# Antibody Fv variants against a PadR domain protein

The target is a bacterial transcription regulator PadR N-terminal domain-containing protein.

Target sequence: MDYKQEPLTPAVFYILLALSIKERHGYDIMKQVEADSHGQVKMGPGTLYGSIKRMLDVGLIVEVDNIKDSRRKFYSLTKKGQKYLSAEIKRYSEVVNLAKNRKLLGVGNLDFGV

Starting Fv, numbered sequentially along each chain: VH: QVQLQESGPGLVKPSETLSLTCTVSGFSIKSDDWHWVRQAPGKGLEWLGVIDGSGRAAYNTPFTSRLTISVDTSKNQFSLKLSSVTAADTAVYYCARGDHVRGLHWGQGTLVTVSS VL: EIVLTQSPDFQSVTPKEKVTITCRASQSVGERLHWYQQKPDQSPKLLIKHADDLESGIPSRFSGSGSGTDFTLTINSLEAEDAATYYCQQNIRFPATFGQGTKLEIK

Folding the sequences together gives this model.
């Protein structure tokens, strides 16, 4: 697999993750990002919609109609967005494997604060 | 597996209301979107509308004044009512399951004939 | 609403030939374009979702391609059981719409 993309920012990663199983409007994305990140990634409306605009422009997401609220715009992943999300998850998995090979997991559990 | 079965009268008189029910088994109706599509004999597919488990619906424009789609989560069913029918409403009516990331998965269809 | 125009409307084909069916959207649907097969007296069956994603259980001779406004369904090495009517469908905007259908018959 050829992954030449830059690492995703936390905001972009968690937005993609929030959209991975369903279409969401912006407020729903914001809430899901905060929940998934355990409060570590917080976005105000301006930051959220700025990220969404850039992600639309790059083609990671697309606007779709949804019956849940005809007045709000809903967003869905594109195939490009799914590929970007998968590549980033693989990057994290490789980091975890590196840490295991260096025996950092289990020895420093309390030291890492997680 | 998810199964969808249409039921209702196969014959409806002109000007009356066509009423159909789709029974969903193997999956909760609350989780996905539920569609009605029809096909007049020898013709193509025509999307009628969609409803979610909370009862929010969207309708194809020609049908907004005559069509009601409803959901009964306690029975795991959704329904179609089409008022003021004419011979042009004679069709096979399909219910279908859709979600935001997949295409439609169809029931068997039921023929409804509008005839005096 | 988004109009989907399929081509051809009808095609008589010989087994083992490659068949190509096109679907053109009146405005971009991204990759939210799906293909269905409908045999006589049967309900439609999903073949391909999201332009090129083959549905589980569908033979690999079926494939899809395209994005935006121009889409193609390809049957590599047609079999007799593939005689059917094929429909494209978009679900990016309400109302969801279907193409008019393409009927394939075996010579």
């Amino acid at each position: 697999m050829d992954y030449k993309q830059e690492p995703l920012t936390p905001a972009v990663f968690y937005i993609l993750l929030a959209l991975s199983i369903k279409e969401r409007h912006g407020y729903d994305i914001m809430k899901q990002v905060e929940a998934d990140s355990h409060g570590q990634v917080k976005m105000g409306p301006g930051t959220l919609y700025g990220s969404i605009k850039r992600m639309l422009d790059v083609g990671l997401i697309v606007e779709v109609d949804n019956i849940k609220d005809s007045r709000r715009k809903f967003y869905s992943l594109t195939k490009k967005g799914q590929k970007y999300l998968s590549a980033e998850i693989k990057r994290y998995s490789e980091v975890v494997n590196l840490a295991k090979n260096r025996k950092l997991l289990g020895v420093g559990n309390l030291d890492f604060g997680v | 597996q998810v199964q969808l079965q249409e039921s209702g009268p196969g014959l409806v008189k002109p000007s009356e209301t066509l009423s159909l029910t789709c029974t969903v088994s193997g999956f909760s109706i609350k989780s996905d979107d539920w569609h009605w599509v029809r096909q007049a004999p020898g013709k193509g597919l025509e999307w009628l509308g969609v409803i979610d488990g909370s009862g929010r619906a969207a309708y194809n424009t020609p049908f907004t004044s005559r069509l009601t789609i409803s959901v009964d989560t306690s029975k795991n069913q959704f329904s179609l009512k089409l008022s003021s029918v004419t011979a042009a409403d004679t069709a096979v009516y399909y219910c279908a399951r859709g979600d935001h990331v997949r295409g439609l998965h169809w029931g068997q269809g039921t023929l409804v004939t509008v005839s005096s | 609403e988004i109009v989907l125009t399929q081509s051809p409307d009808f095609q008589s084909v010989t087994p083992k030939e490659k068949v190509t069916i096109t679907c053109r959207a009146s405005q971009s649907v991204g990759e939210r374009l799906h293909w269905y097969q409908q045999k006589p007296d049967q309900s439609p069956k999903l073949l391909i979702k999201h332009a090129d994603d083959l549905e589980s259980g569908i033979p690999s001779r079926f494939s899809g391609s395209g994005s935006g406004t121009d889409f193609t369904l390809t049957i590599n090495s047609l079999e007799a059981e593939d005689a059917a009517t094929y429909y494209c469908q978009q679900n990016i905007r309400f109302p969801a719409t279907f193409g008019q259908g393409t009927k394939l018959e075996i010579k």

All structures and outcomes here are computed predictions, and none has been measured in an experiment.

1. Light-chain Phe94Ser ranks lower than the starting design. In CDR-L3, Phe94 lies against target Asp65, Asn66 and Ile67, and its backbone hydrogen-bonds to Asp65. The serine cannot be placed reliably, so its contacts are unknown, but so small a side chain probably cannot cover this target loop as the ring does. Phe94 stays.

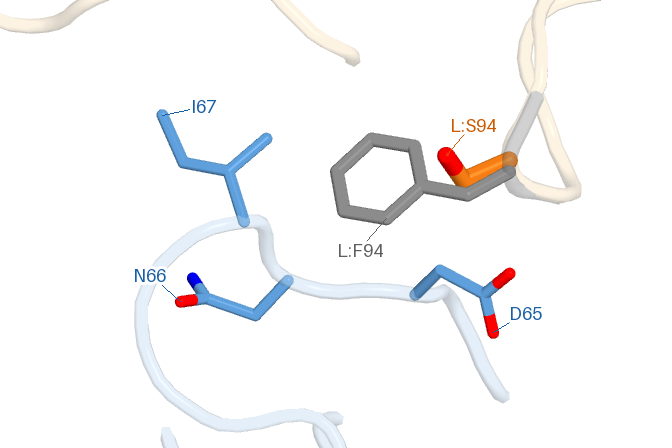
Light-chain Phe94Ser beside target Asp65, Asn66 and Ile67, with the old side chain in gray, the new one in orange and target residues in blue. Each close-up shows one of several predicted models, with close polar atoms joined by dashes; the description keeps to bonds found in a majority of the models.

2. Heavy-chain Val101Lys is predicted to be advantageous over the starting design. The valine, in CDR-H3, has no consistent contact with the target, whereas lysine hydrogen-bonds to the backbone of target Ser20. A long side chain ending in an amine can plausibly reach polar groups that valine cannot use. This variant becomes the best design so far.

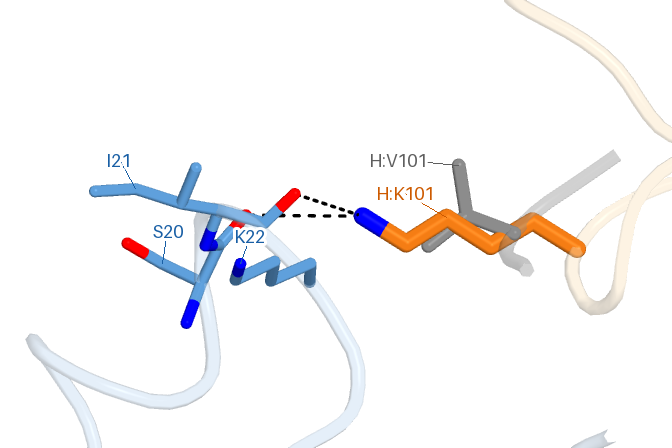
Heavy-chain Val101Lys with target Ser20, Ile21 and Lys22.

3. With light-chain Gly30Ser added, computed binding goes up. Gly30 in CDR-L1 makes no lasting contact, while serine rests against Val62 on a target strand. The gain may come from that contact or from a less flexible loop once glycine is replaced. Ser30 is carried forward alongside heavy-chain Lys101.

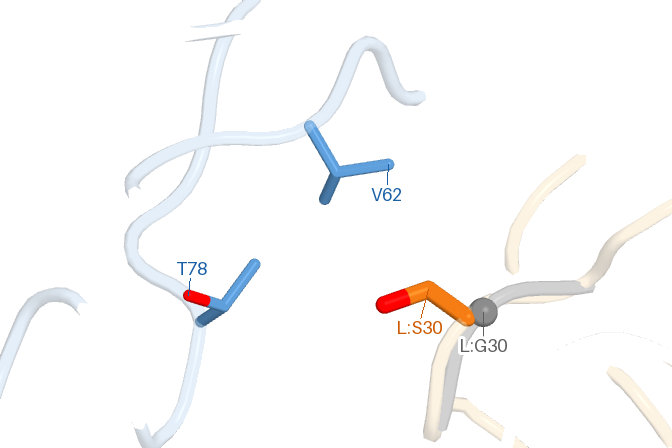
Light-chain Gly30Ser with target Val62 and Thr78.

4. Light-chain Arg93Glu is inferior by the score to the best design so far. Arg93 in CDR-L3 hydrogen-bonds to the backbone of target Glu63 and lies against Glu63 and Asp65. Glutamate keeps only the Asp65 contact, and light-chain Ser30 loses touch with target Val62. A negative charge is probably unwelcome beside these acidic residues, and the mutation is dropped.

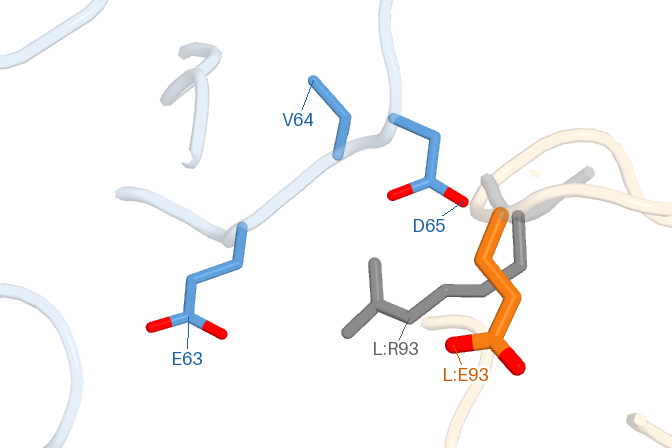
Light-chain Arg93Glu with target Glu63, Val64 and Asp65.

5. Heavy-chain Arg56Asp is predicted to be tolerated, ranking level with the best design so far. Arg56 in CDR-H2 touches target Ile67 and Lys68, while aspartate reaches only Ile67. Elsewhere, heavy-chain Lys101 recovers its hydrogen bond to the target Ser20 backbone, which comes and goes between variants. The Lys68 contact seems either dispensable or compensated. Arg56 is retained.

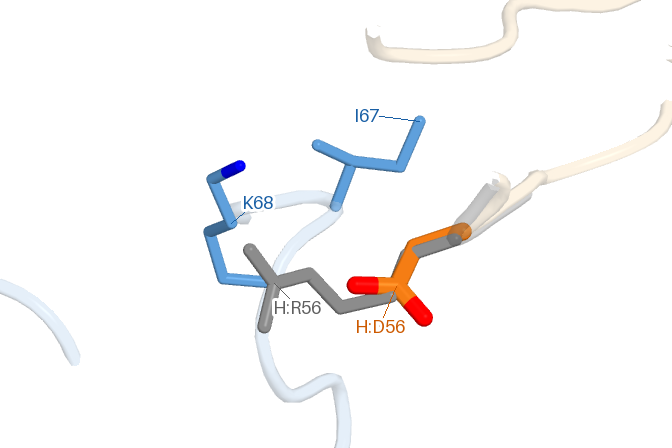
Heavy-chain Arg56Asp with target Ile67 and Lys68.

6. Computed binding goes down with light-chain Arg93His. Histidine touches target Asp65 and hydrogen-bonds to it, but gives up arginine's contacts with target Glu63. The contact between light-chain Ser30 and target Val62 also disappears. A shorter, mostly neutral side chain apparently cannot stand in for arginine on this acidic stretch, so Arg93 stays.

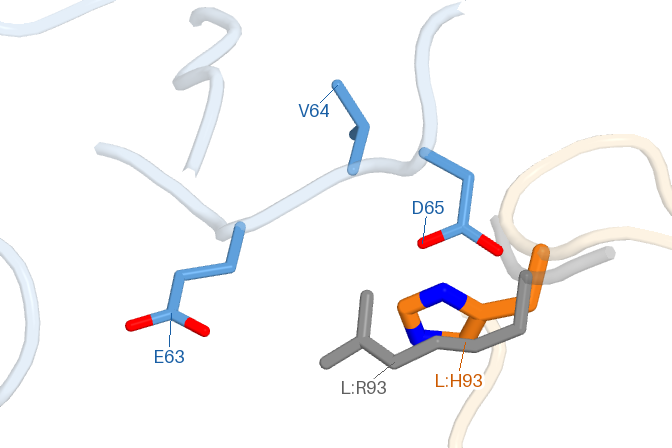
Light-chain Arg93His with target Glu63, Val64 and Asp65.

7. Light-chain Asp53Glu leaves computed binding essentially unchanged. Either acid at this CDR-L2 position forms a salt bridge with target Lys79, whose flexible side chain presumably accommodates the extra length. Light-chain Ser30 loses its contact with target Val62 at no evident cost. The mutation is not carried forward.

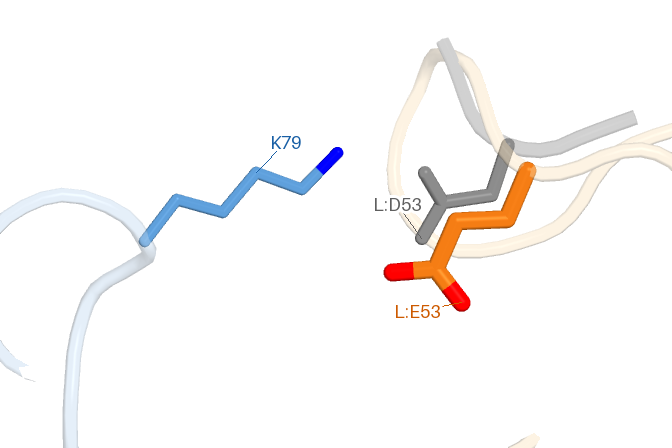
Light-chain Asp53Glu with target Lys79.

8. Light-chain Asp52Asn ranks about the same as the best design so far. The salt bridge from this CDR-L2 residue to target Lys79 becomes a hydrogen bond. A neutral polar partner seems sufficient, perhaps because light-chain Asp53 still supplies a negative charge next door. The design keeps the aspartate.

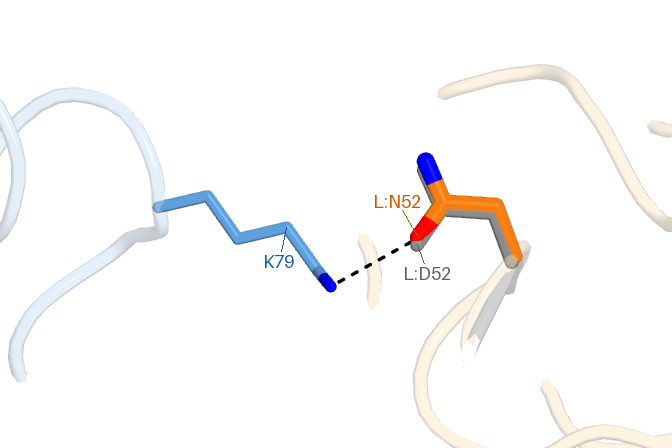
Light-chain Asp52Asn with target Lys79.

9. Heavy-chain His100Gln is predicted to be neutral. His100 in CDR-H3 leans on target Glu23, while glutamine touches both Lys22 and Glu23 and hydrogen-bonds to the Glu23 backbone. Other changes may offset these additions: heavy-chain Arg56 comes close to the like charge of target Lys68, and light-chain Ser30 parts from target Val62. His100 remains.

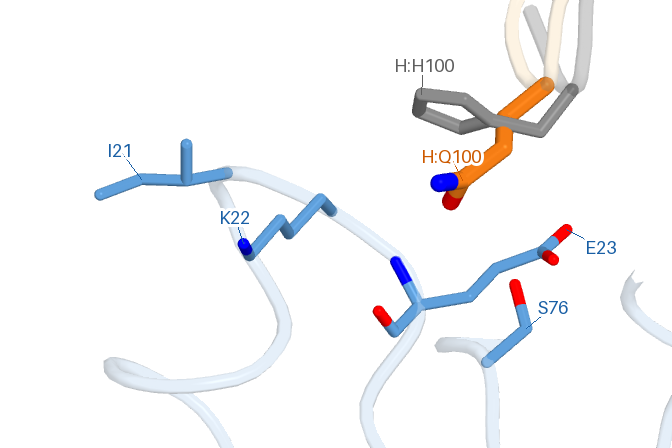
Heavy-chain His100Gln with target Ile21, Lys22, Glu23 and Ser76.

10. Heavy-chain Asp52Tyr ranks far lower than the best design so far. The aspartate, in CDR-H2, sits against target Ile67. The modelled position of tyrosine is too uncertain for contacts to explain the drop, although a bulky ring may simply not fit beside this target loop. The mutation is discarded.

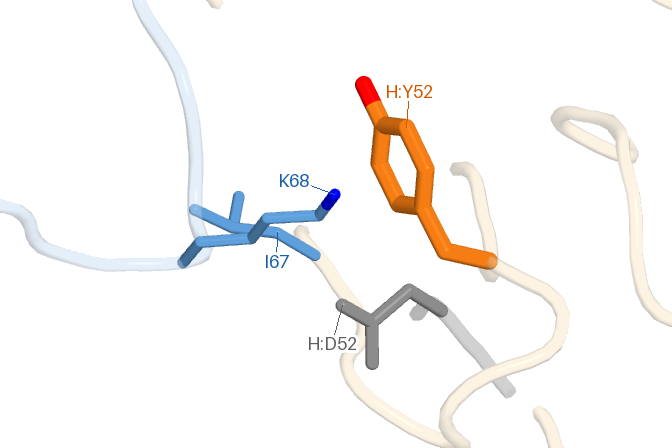
Heavy-chain Asp52Tyr with target Ile67 and Lys68.

11. Light-chain Arg93Gly is predicted to be damaging. Glycine only grazes target Asp65 and makes none of arginine's contacts with Glu63, while light-chain Ser30 again leaves target Val62. Like glutamate and histidine, glycine lacks the combination of reach and positive charge that probably suits arginine to this site. Arg93 is kept.

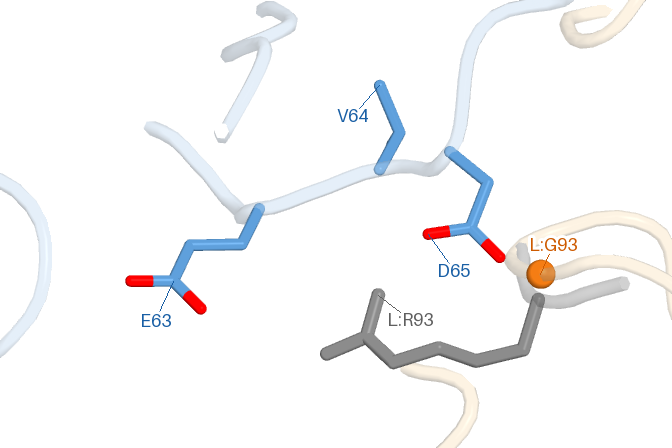
Light-chain Arg93Gly with target Glu63, Val64 and Asp65.

12. Light-chain Ile92Arg is comparable by the score to the best design so far. At this CDR-L3 position, both residues contact target Val64 and form a backbone-to-backbone hydrogen bond with Asp65. Arginine also touches target Val62 and hydrogen-bonds to the Glu63 backbone. Meanwhile, light-chain Arg93 trades its own bond to Glu63 for a salt bridge with Asp65, and light-chain Arg32 gains contact with Val64. The rearrangement brings no net benefit, so Ile92 stays.

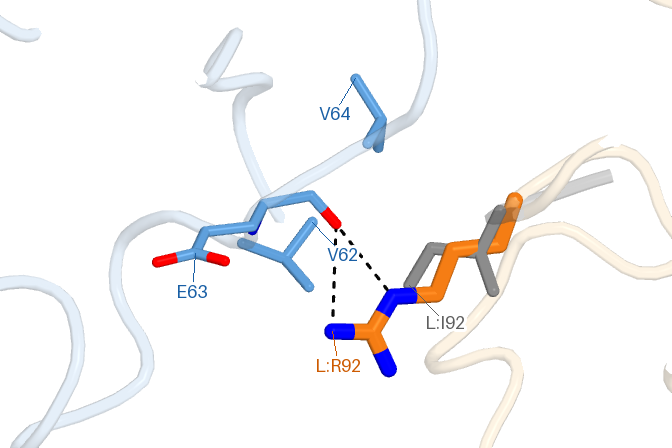
Light-chain Ile92Arg with target Val62, Glu63 and Val64.

13. With heavy-chain Arg56Trp, computed binding goes down. Tryptophan touches target Ile67 and Lys68, as arginine does, but heavy-chain Asp52 loses contact with Ile67 while heavy-chain Asp33 gains it. Heavy-chain Lys101 also regains its bond to the target Ser20 backbone. Since the smaller aspartate is tolerated at position 56, the rigid bulk of the indole may disturb how Ile67 is seated. The mutation is not kept.

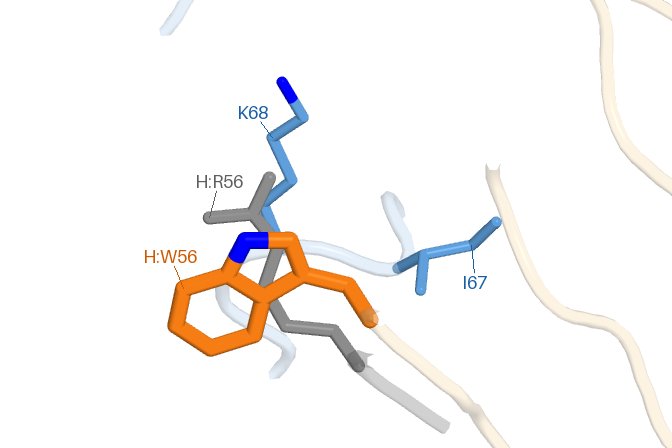
Heavy-chain Arg56Trp with target Ile67 and Lys68.

14. Heavy-chain Asp33Leu ranks level with the best design so far. Either side chain at this CDR-H1 position only brushes target Ile67, which may be why exchanging charge for hydrophobicity matters little. Heavy-chain His100 gains a hydrogen bond to target Glu23, and light-chain Ser30 loses contact with target Val62. Asp33 is retained.

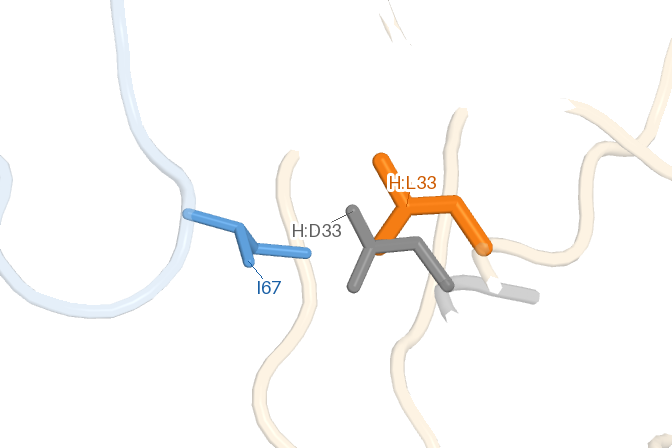
Heavy-chain Asp33Leu with target Ile67.

15. Light-chain His50Phe is superior by the score to the best design so far. In CDR-L2, both residues hydrogen-bond through their backbone to target Lys79, so the local contact does not explain the gain. Elsewhere, heavy-chain Lys101 now lies against target Glu23, forms a salt bridge with it and hydrogen-bonds to the backbone of target Asp65. Glu23 in turn loses its contact with heavy-chain His100 and its salt bridge with light-chain Arg32, and light-chain Ser30 leaves target Val62. The benefit may be indirect, arising from the new placement of Lys101. Phe50 is carried forward.

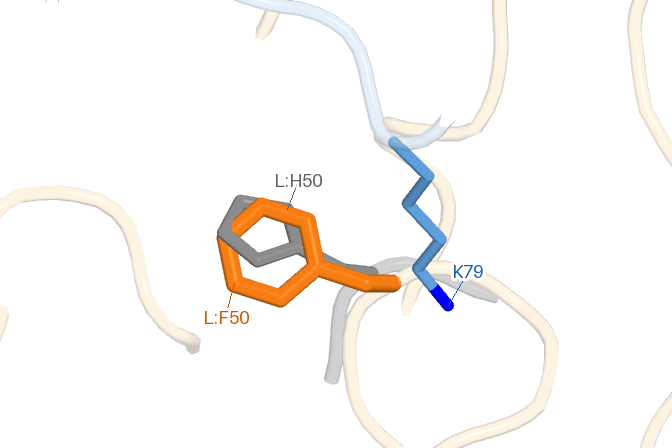
Light-chain His50Phe with target Lys79.

The best design overall is heavy-chain Val101Lys + light-chain Gly30Ser + light-chain His50Phe. It ranks far higher than the starting design, and its interface is predicted with moderate confidence.

Final Fv: VH: QVQLQESGPGLVKPSETLSLTCTVSGFSIKSDDWHWVRQAPGKGLEWLGVIDGSGRAAYNTPFTSRLTISVDTSKNQFSLKLSSVTAADTAVYYCARGDHKRGLHWGQGTLVTVSS VL: EIVLTQSPDFQSVTPKEKVTITCRASQSVSERLHWYQQKPDQSPKLLIKFADDLESGIPSRFSGSGSGTDFTLTINSLEAEDAATYYCQQNIRFPATFGQGTKLEIK

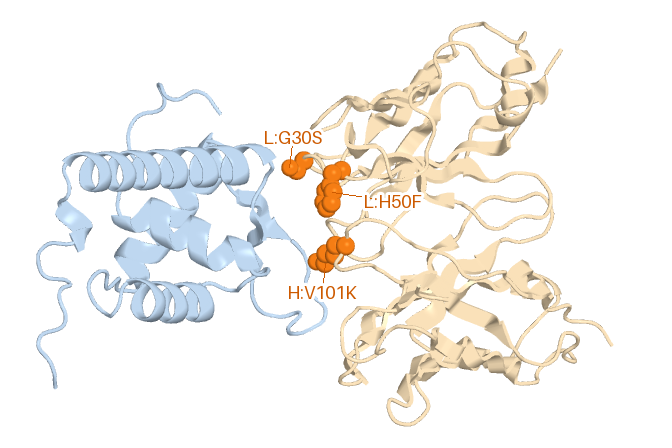
The whole final complex, with the target in pale blue, the binder in pale orange and side chains that differ from the start as orange spheres.

Around the target's Asp65 to Lys68 loop, the predictions favor an aromatic ring at light-chain position 94, with heavy-chain Val50, Asp52 and Arg56 also meeting Ile67. Along target Val62 to Asp65, they favor the long, positive light-chain Arg93, while light-chain position 92 accepts isoleucine or arginine with its backbone hydrogen bond intact. Heavy-chain position 101 does better with lysine, which can reach target Glu23, than with valine.

Target Lys79 is held in the model by light-chain Glu31, Asp52, Asp53 and the backbone of Phe50, and either asparagine at 52 or glutamate at 53 is tolerated. Light-chain Arg32 adds hydrogen bonds to target Ser76 and the Leu77 backbone. Light-chain Phe50 and Ser30 are preferred, although their final contacts do not show why. The predictions argue against shrinking light-chain Phe94 to serine, replacing light-chain Arg93 with a shorter neutral or acidic residue, and placing bulky aromatics at heavy-chain position 56 or, above all, 52.